# Substitutions in a minibinder against a cyanobacterial universal stress protein

A phenylalanine flanked by charged side chains marks this site on the target, a universal stress family protein from Cyanophyceae.

Target sequence: MFDKLLFPIDNSRETSHALPLVADIAQRYKSQVYLLSVLDDTELDPERAEQARQNIHNLLKQTESGLHQIGLSNVKSEYREGKVPFVICDVADELEISLIVMGCRGLTLSGEGQNNSVSHRVIDLSPCPVLVVP

Starting minibinder, 81 residues: NELEELKKEFINAVFILKSLRGEKFVEELLKSVGFEGEDEEEYYFAMDVLLSELEKADYPSVRKFAKREKKILKIRYKENN

Computed backbone of the complex, before any changes:
Amino acid sequence: MFDKLLFPIDNSRETSHALPLVADIAQRYKSQVYLLSVLDDTELDPERAEQARQNIHNLLKQTESGLHQIGLSNVKSEYREGKVPFVICDVADELEISLIVMGCRGLTLSGEGQNNSVSHRVIDLSPCPVLVVP
Amino acid sequence: NELEELKKEFINAVFILKSLRGEKFVEELLKSVGFEGEDEEEYYFAMDVLLSELEKADYPSVRKFAKREKKILKIRYKENN
């Protein structure tokens, strides 16, 4: 049923809180997990962009390792650049994702309110179900 | 009612287009079509214009969303007119 999961990640507590749920779902359904980190292309100079790419690669590696330690080996990492919610939905369509699991807040904190959150935009545009973790 | 649903969808389309093109672009676009939010016909016309801009987006998911919403908008318009 949920054979391909997309898990957009960042350094937030929401990502840490969602990790056990992703692992549990993936083990129950024997899912392929795709970890996705998106570099928001809005306002980065080249030096900050290179540091952000390095941080993202480290985050993907650390998260993949953490999932392996819990017993989940069917994990692939994906990296993209662009506007976060639209990239998430485009990747979900590209990879034929059956479930997106993501935090209620984060991925690029705006502070603009509920209607401007990344999760709200993903729900509007997603080609598949979205599980939003508070 | 259908007008409240149209307004919610309009607001959502405005937010999506602002995220892609910026607030000033959307403000000028709505001004150019004379949108003041006074009646239902203004929402139909402005919504069609917003969705047409979203069909040009560099994100396939946004273009797919816009095409779907244009079909829904046409159905609503015919049912009310």

All structures and binding changes here are computed rather than measured, reflecting how a predictive model judges each variant's interface.

At the start, binder Ile16, Ser19 and Leu20 on helix 1, Tyr59 in a loop and Val62 on helix 4 surround that phenylalanine, target Phe86. Each design modifies the incumbent, the best design so far, and only an improvement replaces it.

Design 1. With N12G/Y59E, the binder's predicted hold on the target loosens greatly. Asn12 on helix 1 normally hydrogen-bonds to target Arg121 and Asp124, while Tyr59 bonds to the backbone of target Lys83 and lies against Lys83, Phe86 and Asp90. The variant cannot be placed reliably, perhaps because glycine lacks the amide and glutamate brings negative charge near Asp90.

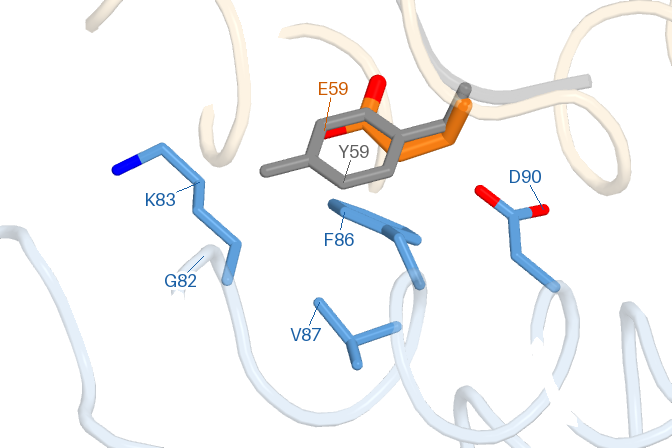
Y59E overlaid on the earlier pose, with the old side chain gray, the new one orange, and target residues including Lys83, Phe86 and Asp90 blue. The close-ups each come from a single predicted structure, whose polar contacts are dashed; the text goes by what most predictions agree on, which may be fewer bonds.

Design 2. N12W likely disfavors complex formation strongly, and no dependable arrangement emerges. This single substitution suggests that a bulky indole cannot replace the small amide bridging target Arg121 and Asp124.

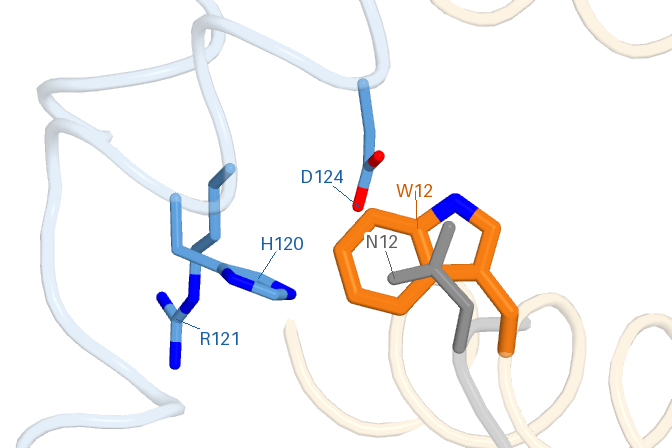
N12W beside target His120, Arg121 and Asp124.

Design 3. Given I16E/Y59R, the binder is expected to bind far less readily. Both original residues touch target Phe86, so charges here plausibly spoil the ring's nonpolar surroundings, although the new contacts are uncertain.

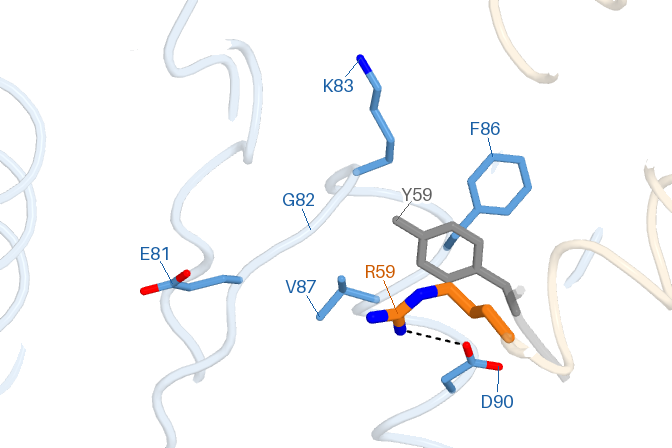
Y59R near target Lys83, Phe86 and Asp90.

Design 4. With L20V/K64E, the modelled grip weakens sharply, leaving no trustworthy placement. Valine shortens a side chain that reaches target Phe86, and glutamate reverses the charge of a helix 4 lysine paired with target Asp93. Either could be responsible.

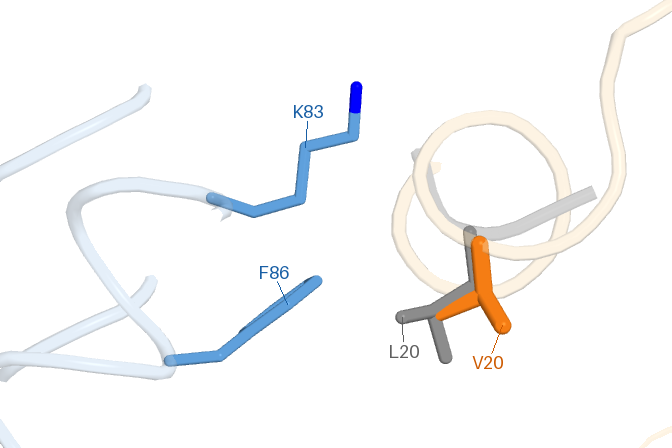
L20V beside target Lys83 and Phe86.

Design 5. F65I/R68P likely works heavily against complex formation. In the incumbent's helix 4, Phe65 rests on target Leu125 and Arg68 grazes target Asp124. The variant's position is unresolved; it loses an aromatic ring, and proline may also disrupt the helix.

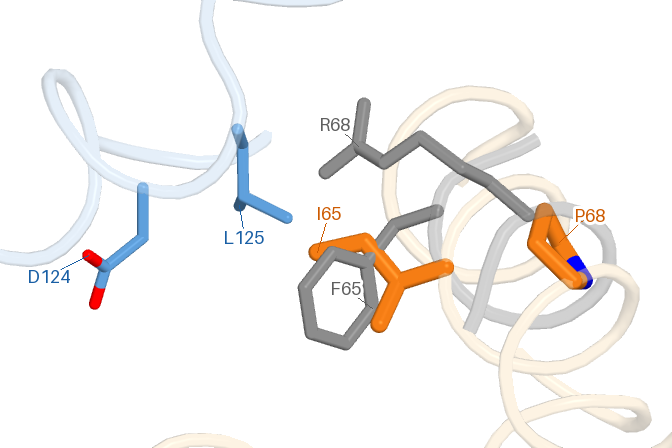
F65I/R68P near target Asp124 and Leu125.

Design 6. Carrying P60R, the binder is predicted to bind more readily. Pro60 on helix 4 simply rests against target Asp90, whereas arginine hydrogen-bonds to it through the backbone and forms a salt bridge with target Asp93. A backbone NH, which proline lacks, and a positive charge probably both suit this acidic patch. Although binder Phe15 loses contact with target Asn116, this design becomes the incumbent.

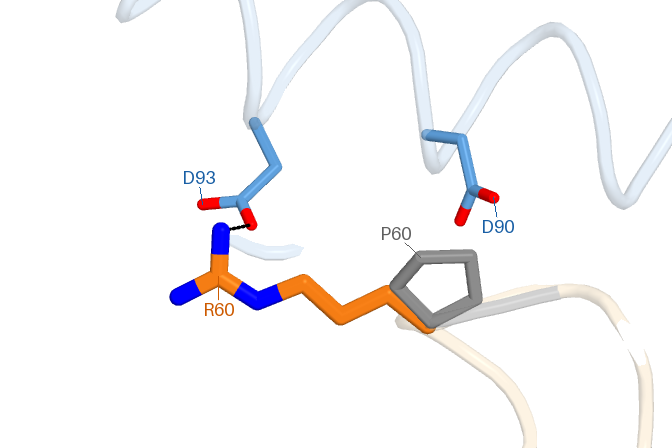
P60R beside target Asp90 and Asp93.

Design 7. With D48E, the computed hold is essentially unchanged. Neither acid at this helix 3 position makes lasting contact with the target, and the incumbent keeps Asp48.

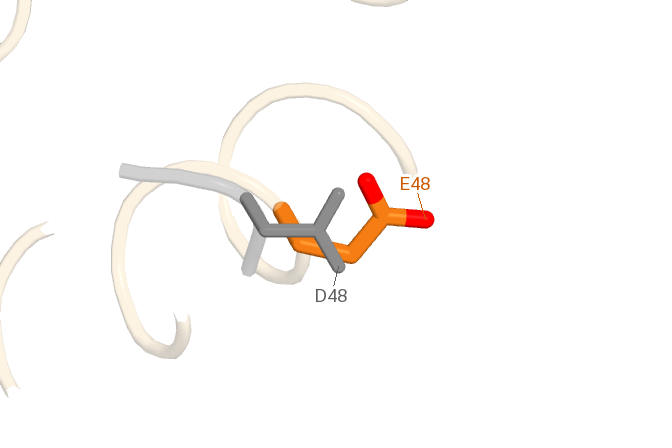
D48E, with no target residue close enough to draw.

Design 8. S19L/R63K likely favors complex formation. Ser19 touches only target Phe86, but leucine also reaches target Lys83, Pro85 and Leu109, while binder Tyr59 gives up a contact with target Val87. Position 63 on helix 4 has no steady partner before or after, so broader nonpolar packing is a plausible explanation, though it is not tested alone. Both substitutions join P60R in the incumbent.

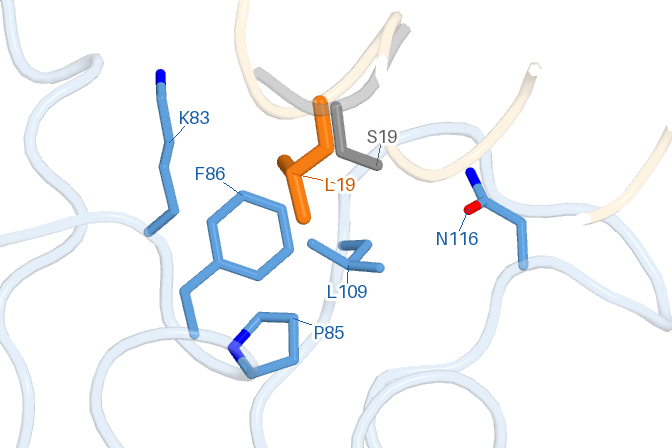
S19L among target Lys83, Pro85, Phe86 and Leu109.

Design 9. Given F15Q/R60N, the binder is expected to associate much less readily, and its docking is uncertain. Glutamine replaces a helix 1 ring lying against target Asn116 and Arg121, while neutral asparagine cannot preserve the salt bridge to target Asp93. Their effects cannot be separated.

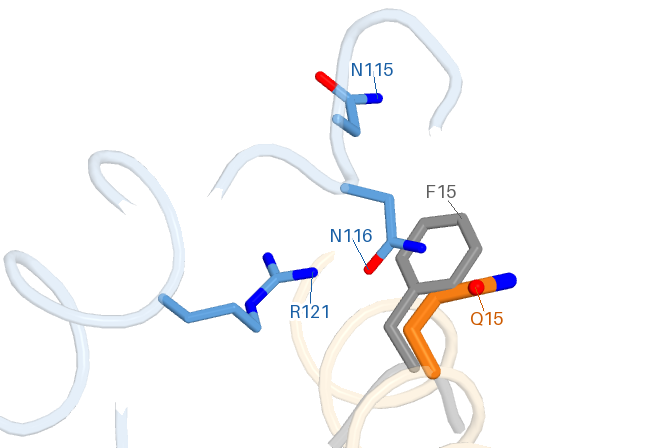
F15Q overlaid on the earlier pose, near target Asn115, Asn116 and Arg121.

Design 10. With N12E/L19E, the predicted hold loosens. Glu12 trades hydrogen bonds to target Arg121 and Asp124 for a presumably repulsive approach to Asp124. Of leucine's packing partners, Glu19 retains only target Phe86.

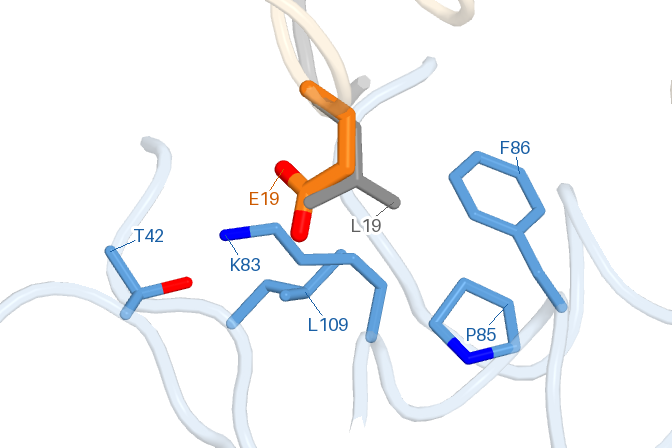
L19E near target Lys83, Pro85, Phe86 and Leu109.

Design 11. R60D/F65M likely hinders complex formation severely. Aspartate puts negative charge where arginine engages target Asp90 and Asp93, and flexible methionine replaces the ring on target Leu125. Repulsion and poorer packing are reasonable guesses, but there is no reliable structure to check.

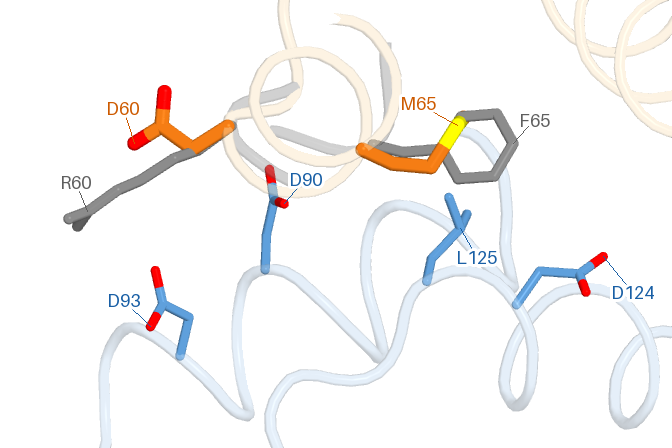
R60D/F65M overlaid on the earlier pose, with target Asp90, Asp93, Asp124 and Leu125.

Design 12. Bearing L19E/F65S, the binder is predicted to engage far less readily and finds no clear orientation. The pair probably strips nonpolar cover from two target patches at once, around Pro85 and Phe86 and at Leu125.

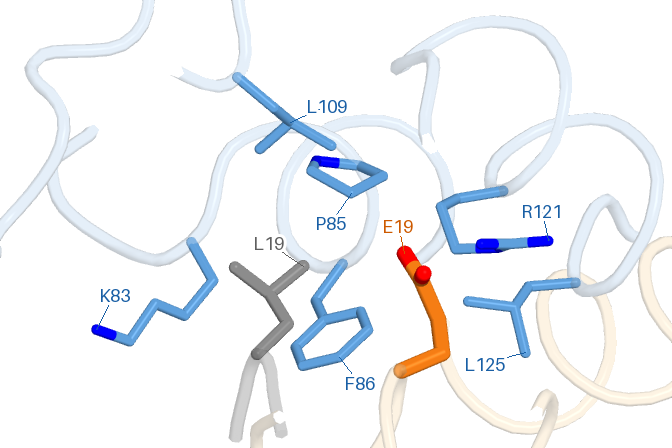
L19E overlaid on the earlier pose, near target Lys83, Pro85 and Phe86.

Design 13. With V62K/R68N, the modelled hold slackens drastically, and the complex is poorly defined. Val62 sits against target Phe86, whereas Arg68 only brushes target Asp124. Burying lysine's charge beside the ring is therefore the likelier cost, though unproven.

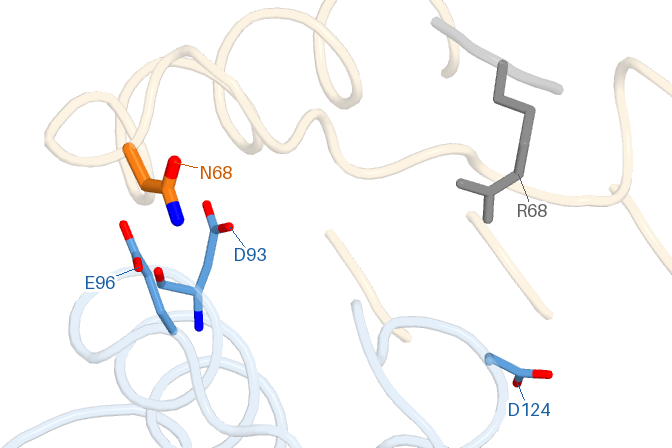
R68N overlaid on the earlier pose, with target Asp93, Glu96 and Asp124.

Design 14. R60G/R68G likely disfavors association strongly, yielding no convincing placement. Glycine can supply neither the salt bridge to target Asp93 nor the glancing contact with target Asp124, and two glycines may destabilize helix 4.

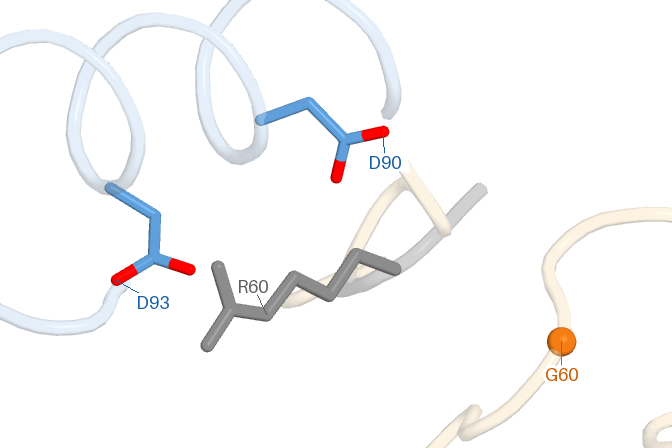
R60G overlaid on the earlier pose, beside target Asp90 and Asp93.

Design 15. Carrying A13L/F15E, the binder is expected to bind more readily. On helix 1, position 13 stays without a steady target contact, and Glu15 merely skims target Arg121 where phenylalanine lay against it and Asn116. These local contacts do not explain the gain. Elsewhere, binder Ile16 now reaches Arg121 and binder Phe65 reaches target Asp124, suggesting that the interface settles differently. Both substitutions enter the incumbent.

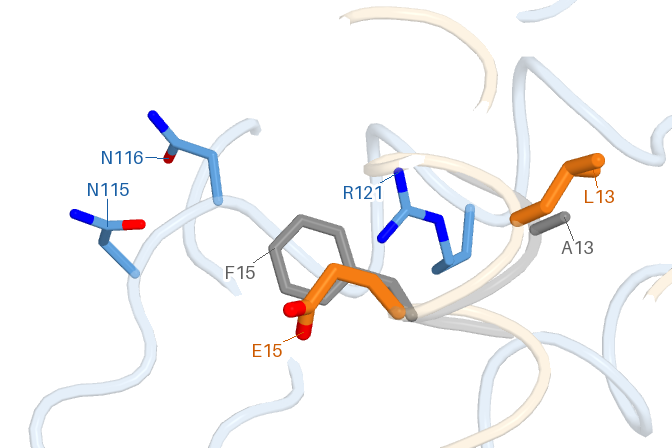
A13L/F15E with target Asn115, Asn116 and Arg121.

Design 16. With L19E/R60P, the computed grip loosens greatly. Glu19 keeps target Phe86 and gains a salt bridge to target Arg121, but loses Lys83 and Pro85. Restoring proline forfeits the backbone bond to target Asp90 and the bridge to Asp93, and binder Phe65 leaves target Asp124. The new charge pair apparently cannot repay these losses.

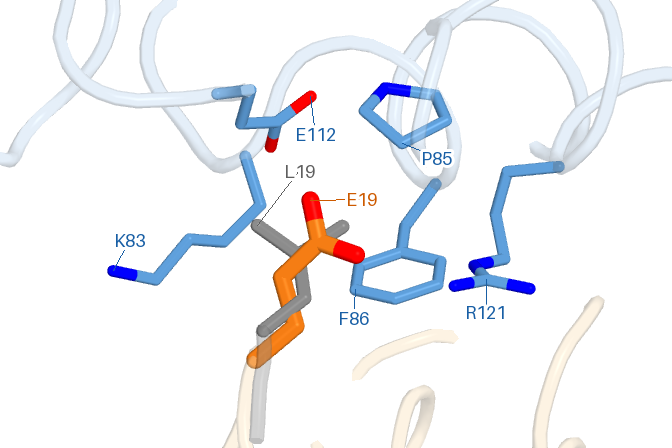
L19E among target Lys83, Pro85, Phe86, Glu112 and Arg121.

Design 17. N12D/L19E likely impedes complex formation severely. Glu19 again exchanges packing for a bridge to target Arg121, and binder Phe65 again leaves target Asp124. Asp12 loses the hydrogen bonds to Arg121 and Asp124 and just grazes target His120. Aspartate matches asparagine in size but lacks its hydrogen-bond donor, which may matter beside an acid.

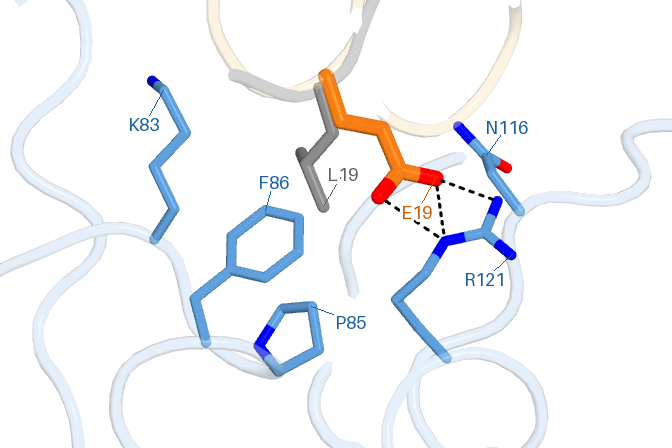
L19E among target Lys83, Pro85, Phe86, Asn116 and Arg121.

Design 18. Given L20A/F65E, the binder is predicted to bind less readily. Ala20 still touches target Phe86 and Glu65 still touches target Leu125, but target Asp124 loses both its packing with position 65 and its hydrogen bond from binder Asn12. Repulsion between the acids may contribute, as may alanine's smaller surface.

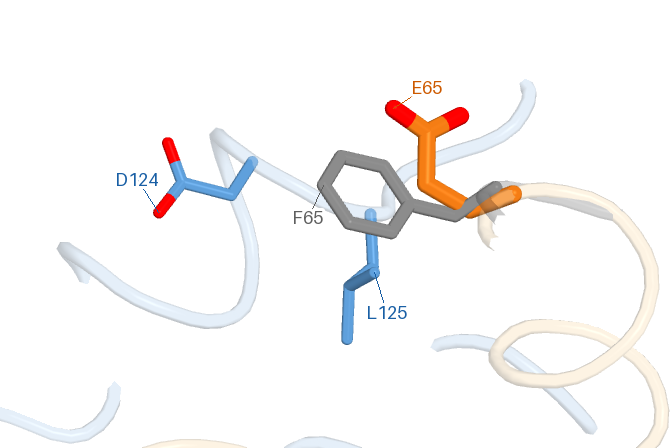
F65E beside target Asp124 and Leu125.

Design 19. With L19F/F65M, the predicted hold weakens sharply. Phe19 keeps leucine's partners and adds target Arg121, yet binder Ile16 loses Arg121, and Met65 retains target Leu125 without Asp124. The larger ring may crowd its neighbor, or methionine may fit less well than the ring it replaces.

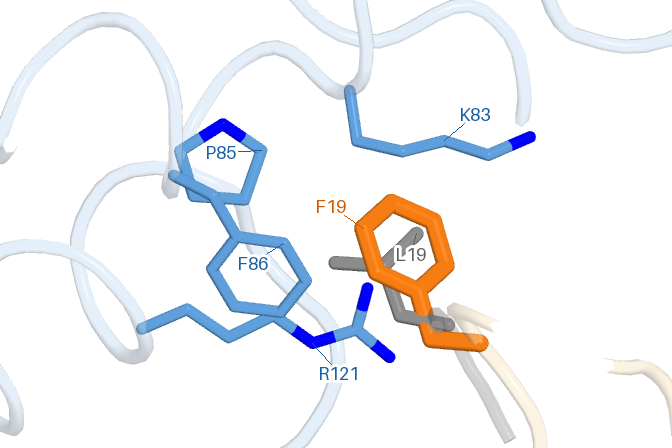
L19F among target Lys83, Pro85, Phe86 and Arg121.

The best overall is design 15, carrying A13L/F15E/S19L/P60R/R63K. It is predicted to bind far better than the start, with a confidently modelled interface.

Final sequence: NELEELKKEFINLVEILKLLRGEKFVEELLKSVGFEGEDEEEYYFAMDVLLSELEKADYRSVKKFAKREKKILKIRYKENN

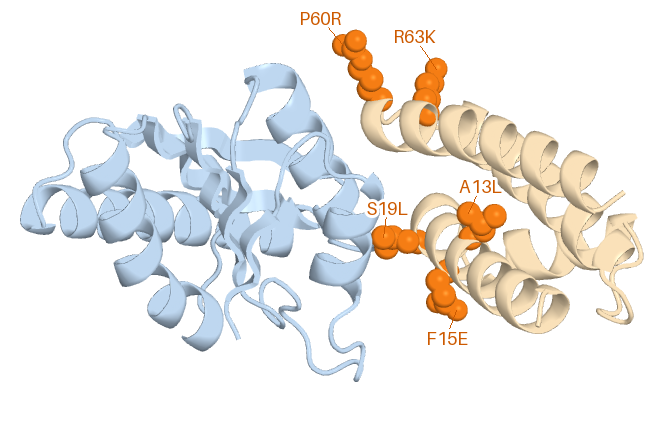
The final complex, with the target pale blue, the binder pale orange and side chains differing from the start as orange spheres.

The predictions favor a largely nonpolar collar around target Phe86, built from binder Ile16, Leu19, Leu20, Tyr59 and Val62, with the tyrosine also bonding to the backbone of target Lys83. At the acidic patch, they favor binder Arg60 and Lys64 pairing with target Asp93, while Ser61 and the Arg60 backbone hydrogen-bond to target Asp90. A small neutral amide at binder position 12 suits target Arg121 and Asp124, and phenylalanine at 65 covers target Asp124 and Leu125.

Mostly on the evidence of paired substitutions, the predictions disfavor charges in the collar, acids facing the target's aspartates, bulk at position 12, loss of the ring at 65, and glycine or proline in helix 4.